# Fitting an antibody to a polar site on an SbsA Ig-like domain

A surface rich in serine, threonine and charged side chains poses a chemical problem: water already satisfies these groups, so a binder must replace the hydrogen bonds it displaces while covering the scattered nonpolar patches. The target here was such a site, on an SbsA Ig-like domain-containing protein from Chloroflexota, and the binder was an antibody Fv. No design was made or assayed; all structures and binding effects were predictions.

Target sequence: MARNQVTPTSGLSTSENSETATFTVALATVPEFAVDVAITSLDVTEGLVRIPSGTSASSLTLSFAADISALTPQTVVVAGQSYDVGTEPAGTVYTVQVGSVSSSDTGYAAIDPDNIVATNLDFP

Starting design: VH: QVQLKESGPGLVAPSQSLSITCTVSGFSITKKVFNWVRQPPEKGLEWLGMINLIRKPKYNSALKSRLSITKDNSKSQVFLKMNSLQTDDTARYYCAMDENLSGFDYWGQGTLVTVSA VL: NIMMTQSPSSLAVSAGEKVTMSCKSSQSLLRLDGDQEYLAWYQQKPGQSPKLLIYWASKRESGVPDRFTGSGSGTDFTLTINSVQTEDLAVYYCHQQYRGNTFGGGTKLEIK

Co-folded model of the target and the binder:
Amino acid sequence: MARNQVTPTSGLSTSENSETATFTVALATVPEFAVDVAITSLDVTEGLVRIPSGTSASSLTLSFAADISALTPQTVVVAGQSYDVGTEPAGTVYTVQVGSVSSSDTGYAAIDPDNIVATNLDFP
Amino acid sequence: QVQLKESGPGLVAPSQSLSITCTVSGFSITKKVFNWVRQPPEKGLEWLGMINLIRKPKYNSALKSRLSITKDNSKSQVFLKMNSLQTDDTARYYCAMDENLSGFDYWGQGTLVTVSA
Amino acid sequence: NIMMTQSPSSLAVSAGEKVTMSCKSSQSLLRLDGDQEYLAWYQQKPGQSPKLLIYWASKRESGVPDRFTGSGSGTDFTLTINSVQTEDLAVYYCHQQYRGNTFGGGTKLEIK
């Protein structure tokens, strides 16, 4: 069954002191065609996304080849931002979306996005 | 070609409310962050607030009690409302777009709002 | 809130001269994770909207001439115009997006 394997999907903690969290994405099956998976922060004031050695942005694309390597997890870093200083003691919840999927593989092209829940902790 | 255009009332009496619409053409607004910035005549730029992809606004703390920012993705429009206007709210009001905290790369032409008794 | 202080408030130079202007933040804009500093520079010509020149302290926006250079880090940032052209007559603003959004007061550049 075509699906993204995203781990974890909740409990990620970032902070206004630039602390980061990570999650991984893999495909559950080898696709018939290459699969591009968009990763998007829905609240750039709380967090941005990057690959481990890259520059943070509101979105990035993970590419999976049409072979066994598609089953190997790729790491995404979620980097906390400091827009709202010290106003939410328990932190601010935000979403990183995994998907929209772009592929000629019709199974993967039809999958719904996954949501990753993160909390950006205050740094007074 | 991306264009942002502000439309507003021009002249407003003190204590009244201001409503300005930013209409975006040539681009989908669903995945962009939109900002409001004002500039009094012959003075500098003041950030008013923003609205993110999930319609969550953030405001300049000094003005927060008077501001409301919303957007309608289906109409490609972003809205600014400001209450209790005074003469020192006279300014050109801009909408501007940002994606990656990489500065505001697109600006509207701005709309002048004069607050006068 | 982070205050942004620009200096000088105005200056006048002849075409071809080098111009340097300063932007200082009341708090460091350095991230502990080592990622970009969210400091931008804008040019506003008379009667026009601001135009983005530099983002992330030193990255030139597409279409901006290479005579415009951003530098600095932490609390001290500089915009340099290596050989000023007559069309560079404008007010220049710095802008931080690290904690909220704050613009500097501007530096007015005049051409003699």

Numbering runs sequentially along each chain, not by an antibody scheme. Binder residues are labelled heavy or light, and all others belong to the target. Each variant was built on and compared with the incumbent, the best design up to that point.

## 1. Light L32M + light Y38F

Light Leu32 grazed Asn17 and Ser18, while light Tyr38 hydrogen-bonded to Gln81. Predicted binding was greatly reduced, and the starting design stayed. The variant could not be placed reliably on the target. Phenylalanine lacks the tyrosine hydroxyl, so a lost hydrogen bond may have contributed, though the two changes could not be separated.

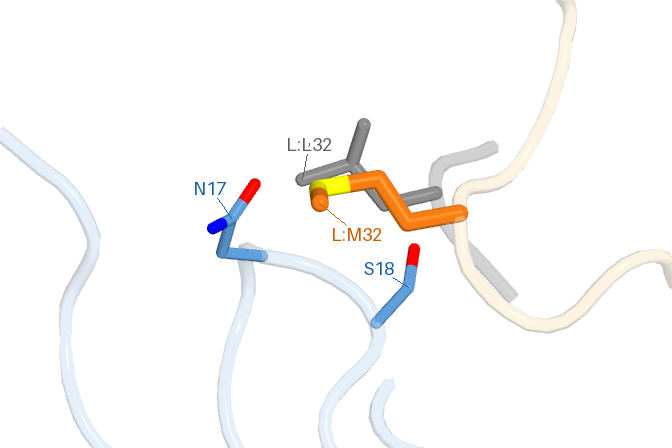
Light L32M beside Asn17 and Ser18, with the old side chain gray, the new one orange and target residues blue. Here and below, any dashes link polar atoms that lie close in one sampled model; the text counts only contacts that most of the models share.

## 2. Light D33I + light R99F + light N101W

Light Asp33 lay against Ser18 and formed a salt bridge with Arg50. Light Arg99 rested on Ser82 and Val85, and light Asn101 hydrogen-bonded to Tyr83. This variant was a far poorer predicted binder and was dropped. No trustworthy binding geometry emerged, possibly because hydrophobic side chains had replaced polar ones at a largely polar surface.

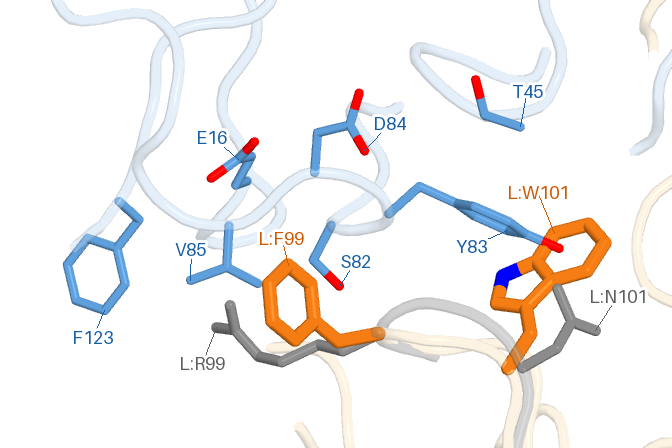
Light R99F + light N101W, laid onto the earlier design's pose, near Ser82, Tyr83, Asp84 and Val85.

## 3. Heavy I54D + light Y38R

Heavy Ile54 packed against Leu42, and light Tyr38 had its hydrogen bond to Gln81. The variant came out ahead in the prediction and became the incumbent.

Heavy Asp54 still touched Leu42 and added a backbone-to-backbone hydrogen bond with it, while light Arg38 only brushed Leu48 and Ser56. Heavy Lys31 gained a hydrogen bond to Thr40, and heavy Val33 reached Val44. Closer seating of the heavy loops may have outweighed the new carboxylate's proximity to Asp43 and the loss of heavy Lys56's salt bridge to that residue.

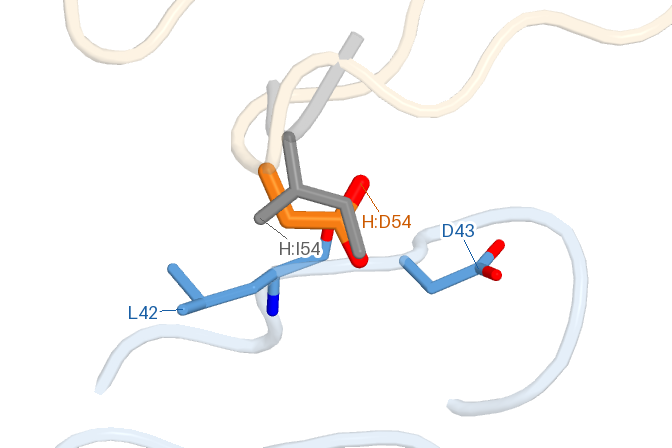
Heavy I54D beside Leu42 and Asp43.

## 4. Heavy K58R + heavy L101I

Heavy Lys58 lay on Thr45 and paired with Glu46 and Asp84. Heavy Leu101 made only glancing contact with Val44, Leu48 and Gln81. Predicted affinity was higher, and both changes were kept.

Heavy Arg58 bridged Asp43 and Glu46, hydrogen-bonded to Thr45 and touched Tyr83, while heavy Ile101 settled onto Val44 and Leu48. A guanidinium group can donate hydrogen bonds in several directions, which probably suited this acidic loop.

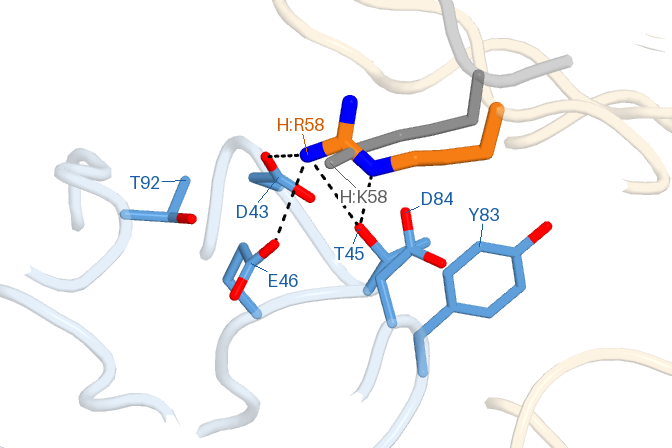
Heavy K58R among Asp43, Thr45, Glu46, Tyr83 and Asp84.

## 5. Light D35L + light R38F

Light Asp35 paired with Arg50 and hydrogen-bonded to Ser56. In the incumbent, light Arg38 also bonded to the Ser56 backbone. Predicted binding was reduced, so neither change was retained.

Light Leu35 merely leaned on Arg50, light Phe38 skimmed Gln81, and light Asp33 lost its own salt bridge to Arg50. Nonpolar contact was apparently a poor substitute for this polar network.

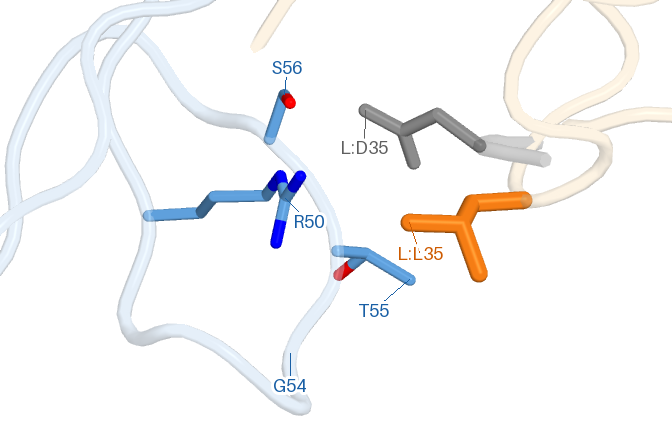
Light D35L beside Arg50, Thr55 and Ser56.

## 6. Heavy N100I + light D33Y + light R99E

Heavy Asn100 touched Ala57, light Asp33 engaged Ser18 and Arg50, and light Arg99 lay over Ser82 and Val85. The variant fell far behind in the prediction and was set aside.

The binder shifted on the target. Heavy Ile100 covered Leu48, Ala57 and Ser58, but light Tyr33 met Asn17 and Ser18 without pairing with Arg50, and light Glu99 hardly reached Asp84 and Val85. Losing the salt bridge and bringing an acid toward Asp84 were both plausible costs.

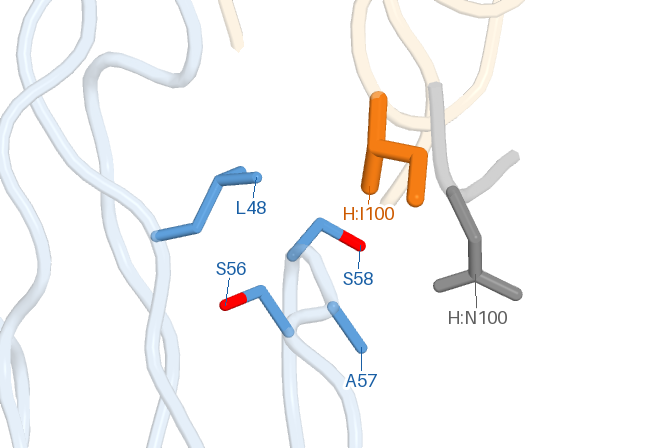
Heavy N100I near Leu48, Ala57 and Ser58.

## 7. Heavy R55G + light Q36E + light N101P

Heavy Arg55 had no persistent target contact, light Gln36 rested on Thr55, and light Asn101 now only grazed Tyr83. Predicted binding was improved, and this variant took over as incumbent.

Heavy Gly55 remained out of contact and light Glu36 stayed on Thr55. Light Pro101 packed against Tyr83, as did heavy Met50, and heavy Arg58 gained a salt bridge to Asp84. Proline rings stack well on aromatics, which may have helped, although no change was tried alone.

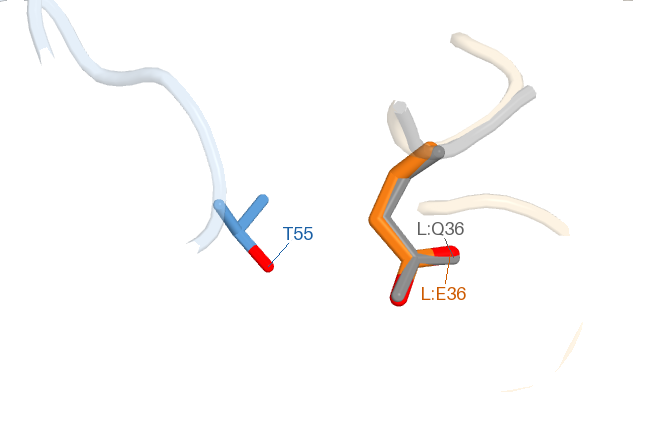
Light Q36E beside Thr55.

## 8. Light R31T + light D35S + light Y98H

Light Arg31 hydrogen-bonded to Gln81 and the Gly80 backbone, light Asp35 held Arg50 and Ser56, and the backbone of light Tyr98 bonded to Ser82 and Tyr83. Predicted affinity was much lower, and the incumbent stood.

Light Thr31 and light Ser35 made no lasting contacts, light His98 kept only the Ser82 bond, and light Asp33 again let go of Arg50. The small hydroxyl side chains probably lacked the reach and charge of those they replaced.

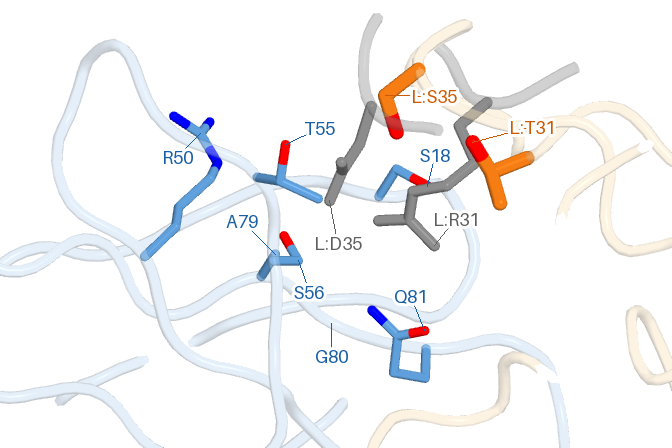
Light D35S + light R31T near Arg50, Ser56, Gly80 and Gln81.

## 9. Heavy I101L + light Y98F + light G100R

Heavy Ile101 covered Val44 and Leu48. Light Tyr98 bonded through its backbone to Ser82 and Tyr83, and light Gly100 did likewise to Tyr83. Predicted binding was essentially unchanged, leaving the incumbent in place.

Those contacts all survived, suggesting that either aliphatic isomer could serve at heavy 101. Light Arg100 added packing on Tyr83 and a salt bridge to Asp84, but heavy Trp47 lost contact with Tyr83, perhaps cancelling the gain.

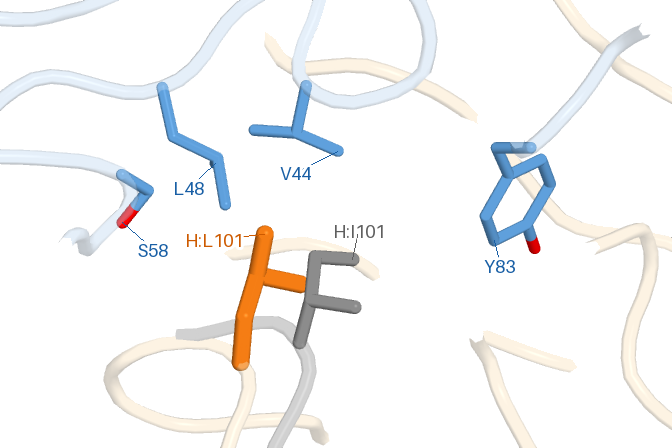
Heavy I101L beside Val44 and Leu48.

## 10. Heavy V33F + heavy S102R + light G34D

Heavy Val33 touched Val44, whereas heavy Ser102 and light Gly34 had no regular partners. The variant was a better predicted binder, and all three changes were carried forward.

Heavy Phe33 spanned Val44 and Ser58, light Asp34 lay on Thr55 and bonded to the Ser56 backbone, and heavy Arg102 stayed clear of the target. New backbone hydrogen bonds joined heavy Leu53 to Leu42 and light Asp33 to Arg50. Broader coverage by both chains probably outweighed heavy Arg58's loss of Asp84.

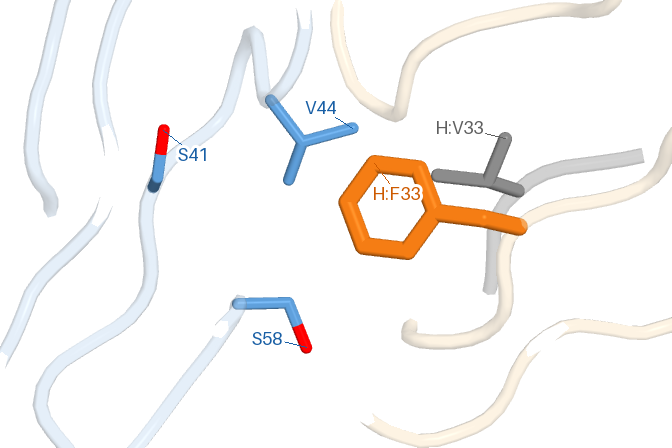
Heavy V33F beside Val44 and Ser58.

## 11. Heavy I101L + light R38K + light Y98L

Heavy Ile101 packed on Val44, Leu48 and Ser58, light Arg38 bonded to the Ser56 backbone, and light Tyr98 now just brushed Asn17, Gln81 and Ser82. The prediction put this variant behind, and it was discarded.

Heavy Leu101 kept the packing and added Ala57, while light Leu98 remained peripheral. Light Lys38 failed to hold the Ser56 bond, and light Glu36 lost a hydrogen bond to Thr55. Positive charge alone seemed insufficient at light 38.

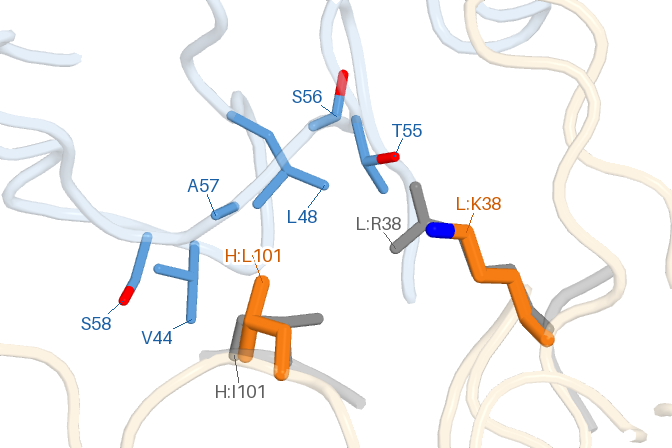
Heavy I101L + light R38K near Val44, Leu48, Thr55 and Ser56.

## 12. Heavy K31R + light R38T + light Y98R

Heavy Lys31 grazed Thr40, Gln97 and Gly99. Light Arg38 held the Ser56 backbone, and light Tyr98 lightly touched Asn17, Gln81 and Ser82. Predicted affinity was lower, so the incumbent remained.

Heavy Arg31 hydrogen-bonded to Thr40 and Gln97, and light Arg98 to Ser82. However, light Thr38 was out of contact, light Arg31 traded Gly80 for Ser56, and light Arg99 lost its bond to the Glu16 backbone. The new bonds apparently did not repay this rearrangement.

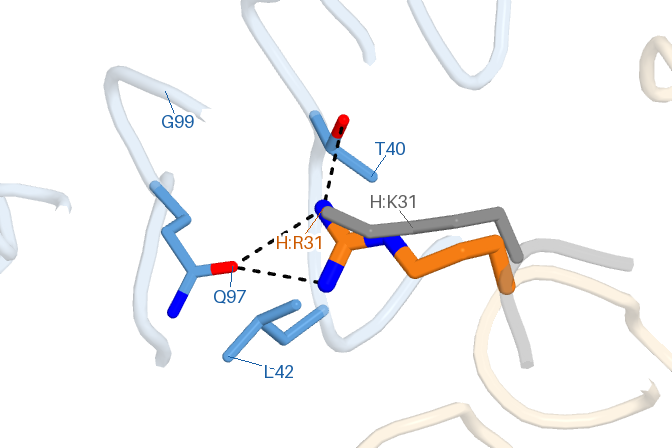
Heavy K31R near Thr40, Gln97 and Gly99.

## 13. Heavy D54E + heavy R58K + light D33Q

Heavy Asp54 shared a backbone hydrogen bond with Leu42, and heavy Arg58 engaged Asp43, Thr45 and Glu46. Light Asp33 paired with Arg50, bonded to Ser56 and touched Ser18 and Ala79. The result was a poorer predicted binder, which was not pursued.

Heavy Lys58 kept the arginine's partners and added Asp84. Heavy Glu54 lost the backbone bond while staying near the like-charged Asp43, and light Gln33 offered Arg50 only a neutral hydrogen bond. Replacing the aspartates therefore looked the likelier cost.

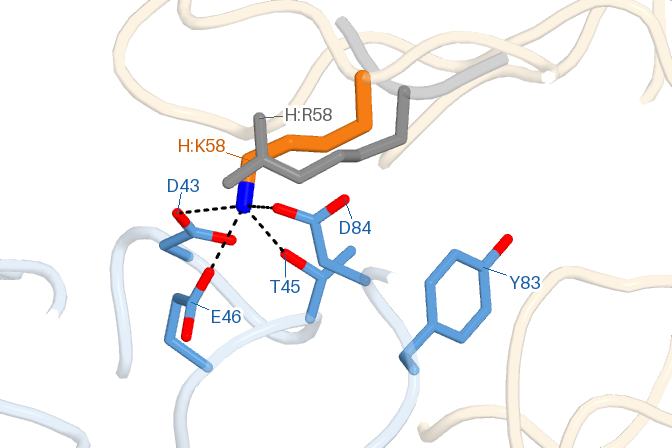
Heavy R58K among Asp43, Thr45, Glu46 and Asp84.

## 14. Heavy R58K + light R38L + light P101S

Heavy Arg58 gripped Asp43, Thr45 and Glu46, light Arg38 bonded to the Ser56 backbone, and light Pro101 lay against Tyr83. Predicted binding was reduced, and the changes were dropped.

This time heavy Lys58 paired with Glu46 and Asp84 but missed Asp43. Light Leu38 found no steady partner and light Ser101 scarcely met Tyr83. Any of these losses could have contributed.

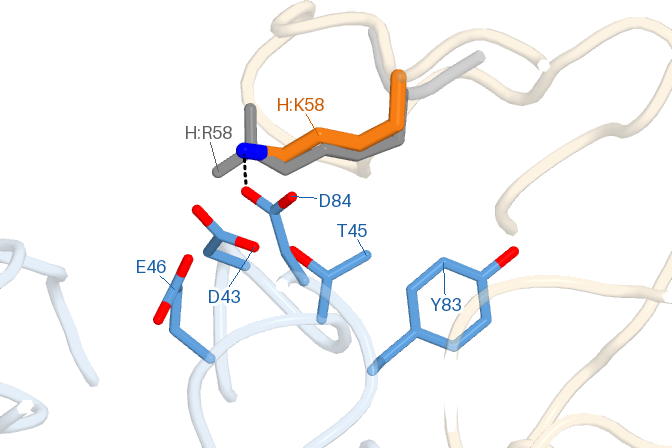
Heavy R58K with Asp43, Thr45, Glu46, Tyr83 and Asp84.

## 15. Heavy L53F + light R38I + light R99K

Heavy Leu53 packed on Leu42 and shared a backbone hydrogen bond with it. Light Arg38 bonded to the Ser56 backbone, and light Arg99 to that of Glu16 while resting on Val85. The variant came out behind in the prediction, and the incumbent held.

Heavy Phe53 spread over Thr40, Leu42 and Ser58 without the backbone bond, while heavy Phe33 and heavy Ile101 lost Ser58, possibly through crowding. Light Ile38 was out of contact, and light Lys99 kept only Val85.

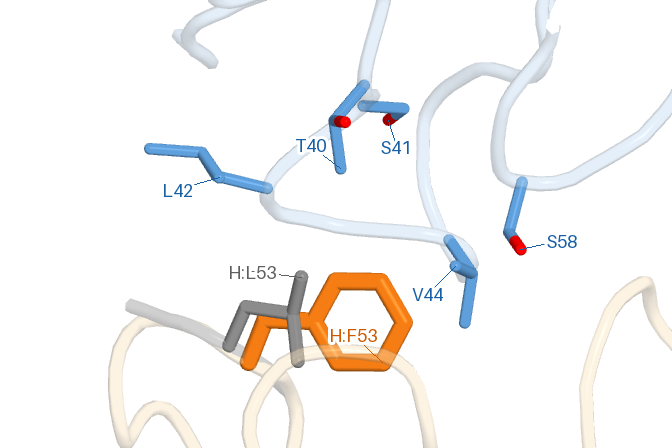
Heavy L53F near Thr40, Leu42 and Ser58.

## What the target wanted

The best design was variant 10, which also carried the changes from variants 3, 4 and 7. Its predicted binding was greatly improved over the start, and its interface was modelled with confidence.

Final design: VH: QVQLKESGPGLVAPSQSLSITCTVSGFSITKKFFNWVRQPPEKGLEWLGMINLDGKPRYNSALKSRLSITKDNSKSQVFLKMNSLQTDDTARYYCAMDENIRGFDYWGQGTLVTVSA VL: NIMMTQSPSSLAVSAGEKVTMSCKSSQSLLRLDDDEERLAWYQQKPGQSPKLLIYWASKRESGVPDRFTGSGSGTDFTLTINSVQTEDLAVYYCHQQYRGPTFGGGTKLEIK

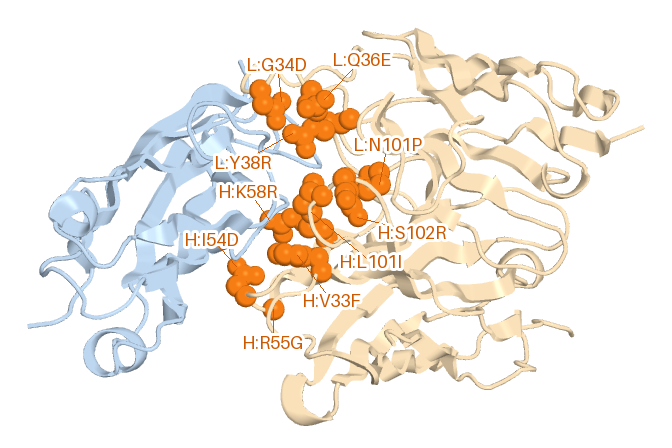
The final complex, with the target pale blue, the binder pale orange and side chains that differ from the start as orange spheres.

Because changes always came in groups, preferences at single positions remained inferences. On the heavy chain, the predictions favored hydrogen-bond donors and positive charge facing Asp43 and Glu46, supplied by heavy Asn52, heavy Lys56 and heavy Arg58. They also favored an aromatic at heavy 33 and a branched aliphatic at heavy 101 over the patch around Val44 and Leu48, with heavy Leu53 and heavy Asp54 bonding backbone to backbone with Leu42.

On the light chain, the predictions favored a carboxylate at light 33 for Arg50, and acids at light 34 and light 36 beside Thr55 and Ser56. Arginines at light 31, light 38 and light 99 reached the backbone of Gly80, Ser56 and Glu16, respectively. Light Pro101 and heavy Trp47 supplied nonpolar cover for Tyr83.

The predictions argued against removing the charge at light 33 or light 35, and against replacing these arginines, even with lysine where that was tried. Added hydrophobic bulk or extra contacts generally failed to compensate when the salt bridge to Arg50 or hydrogen bonds to the target's backbone were lost.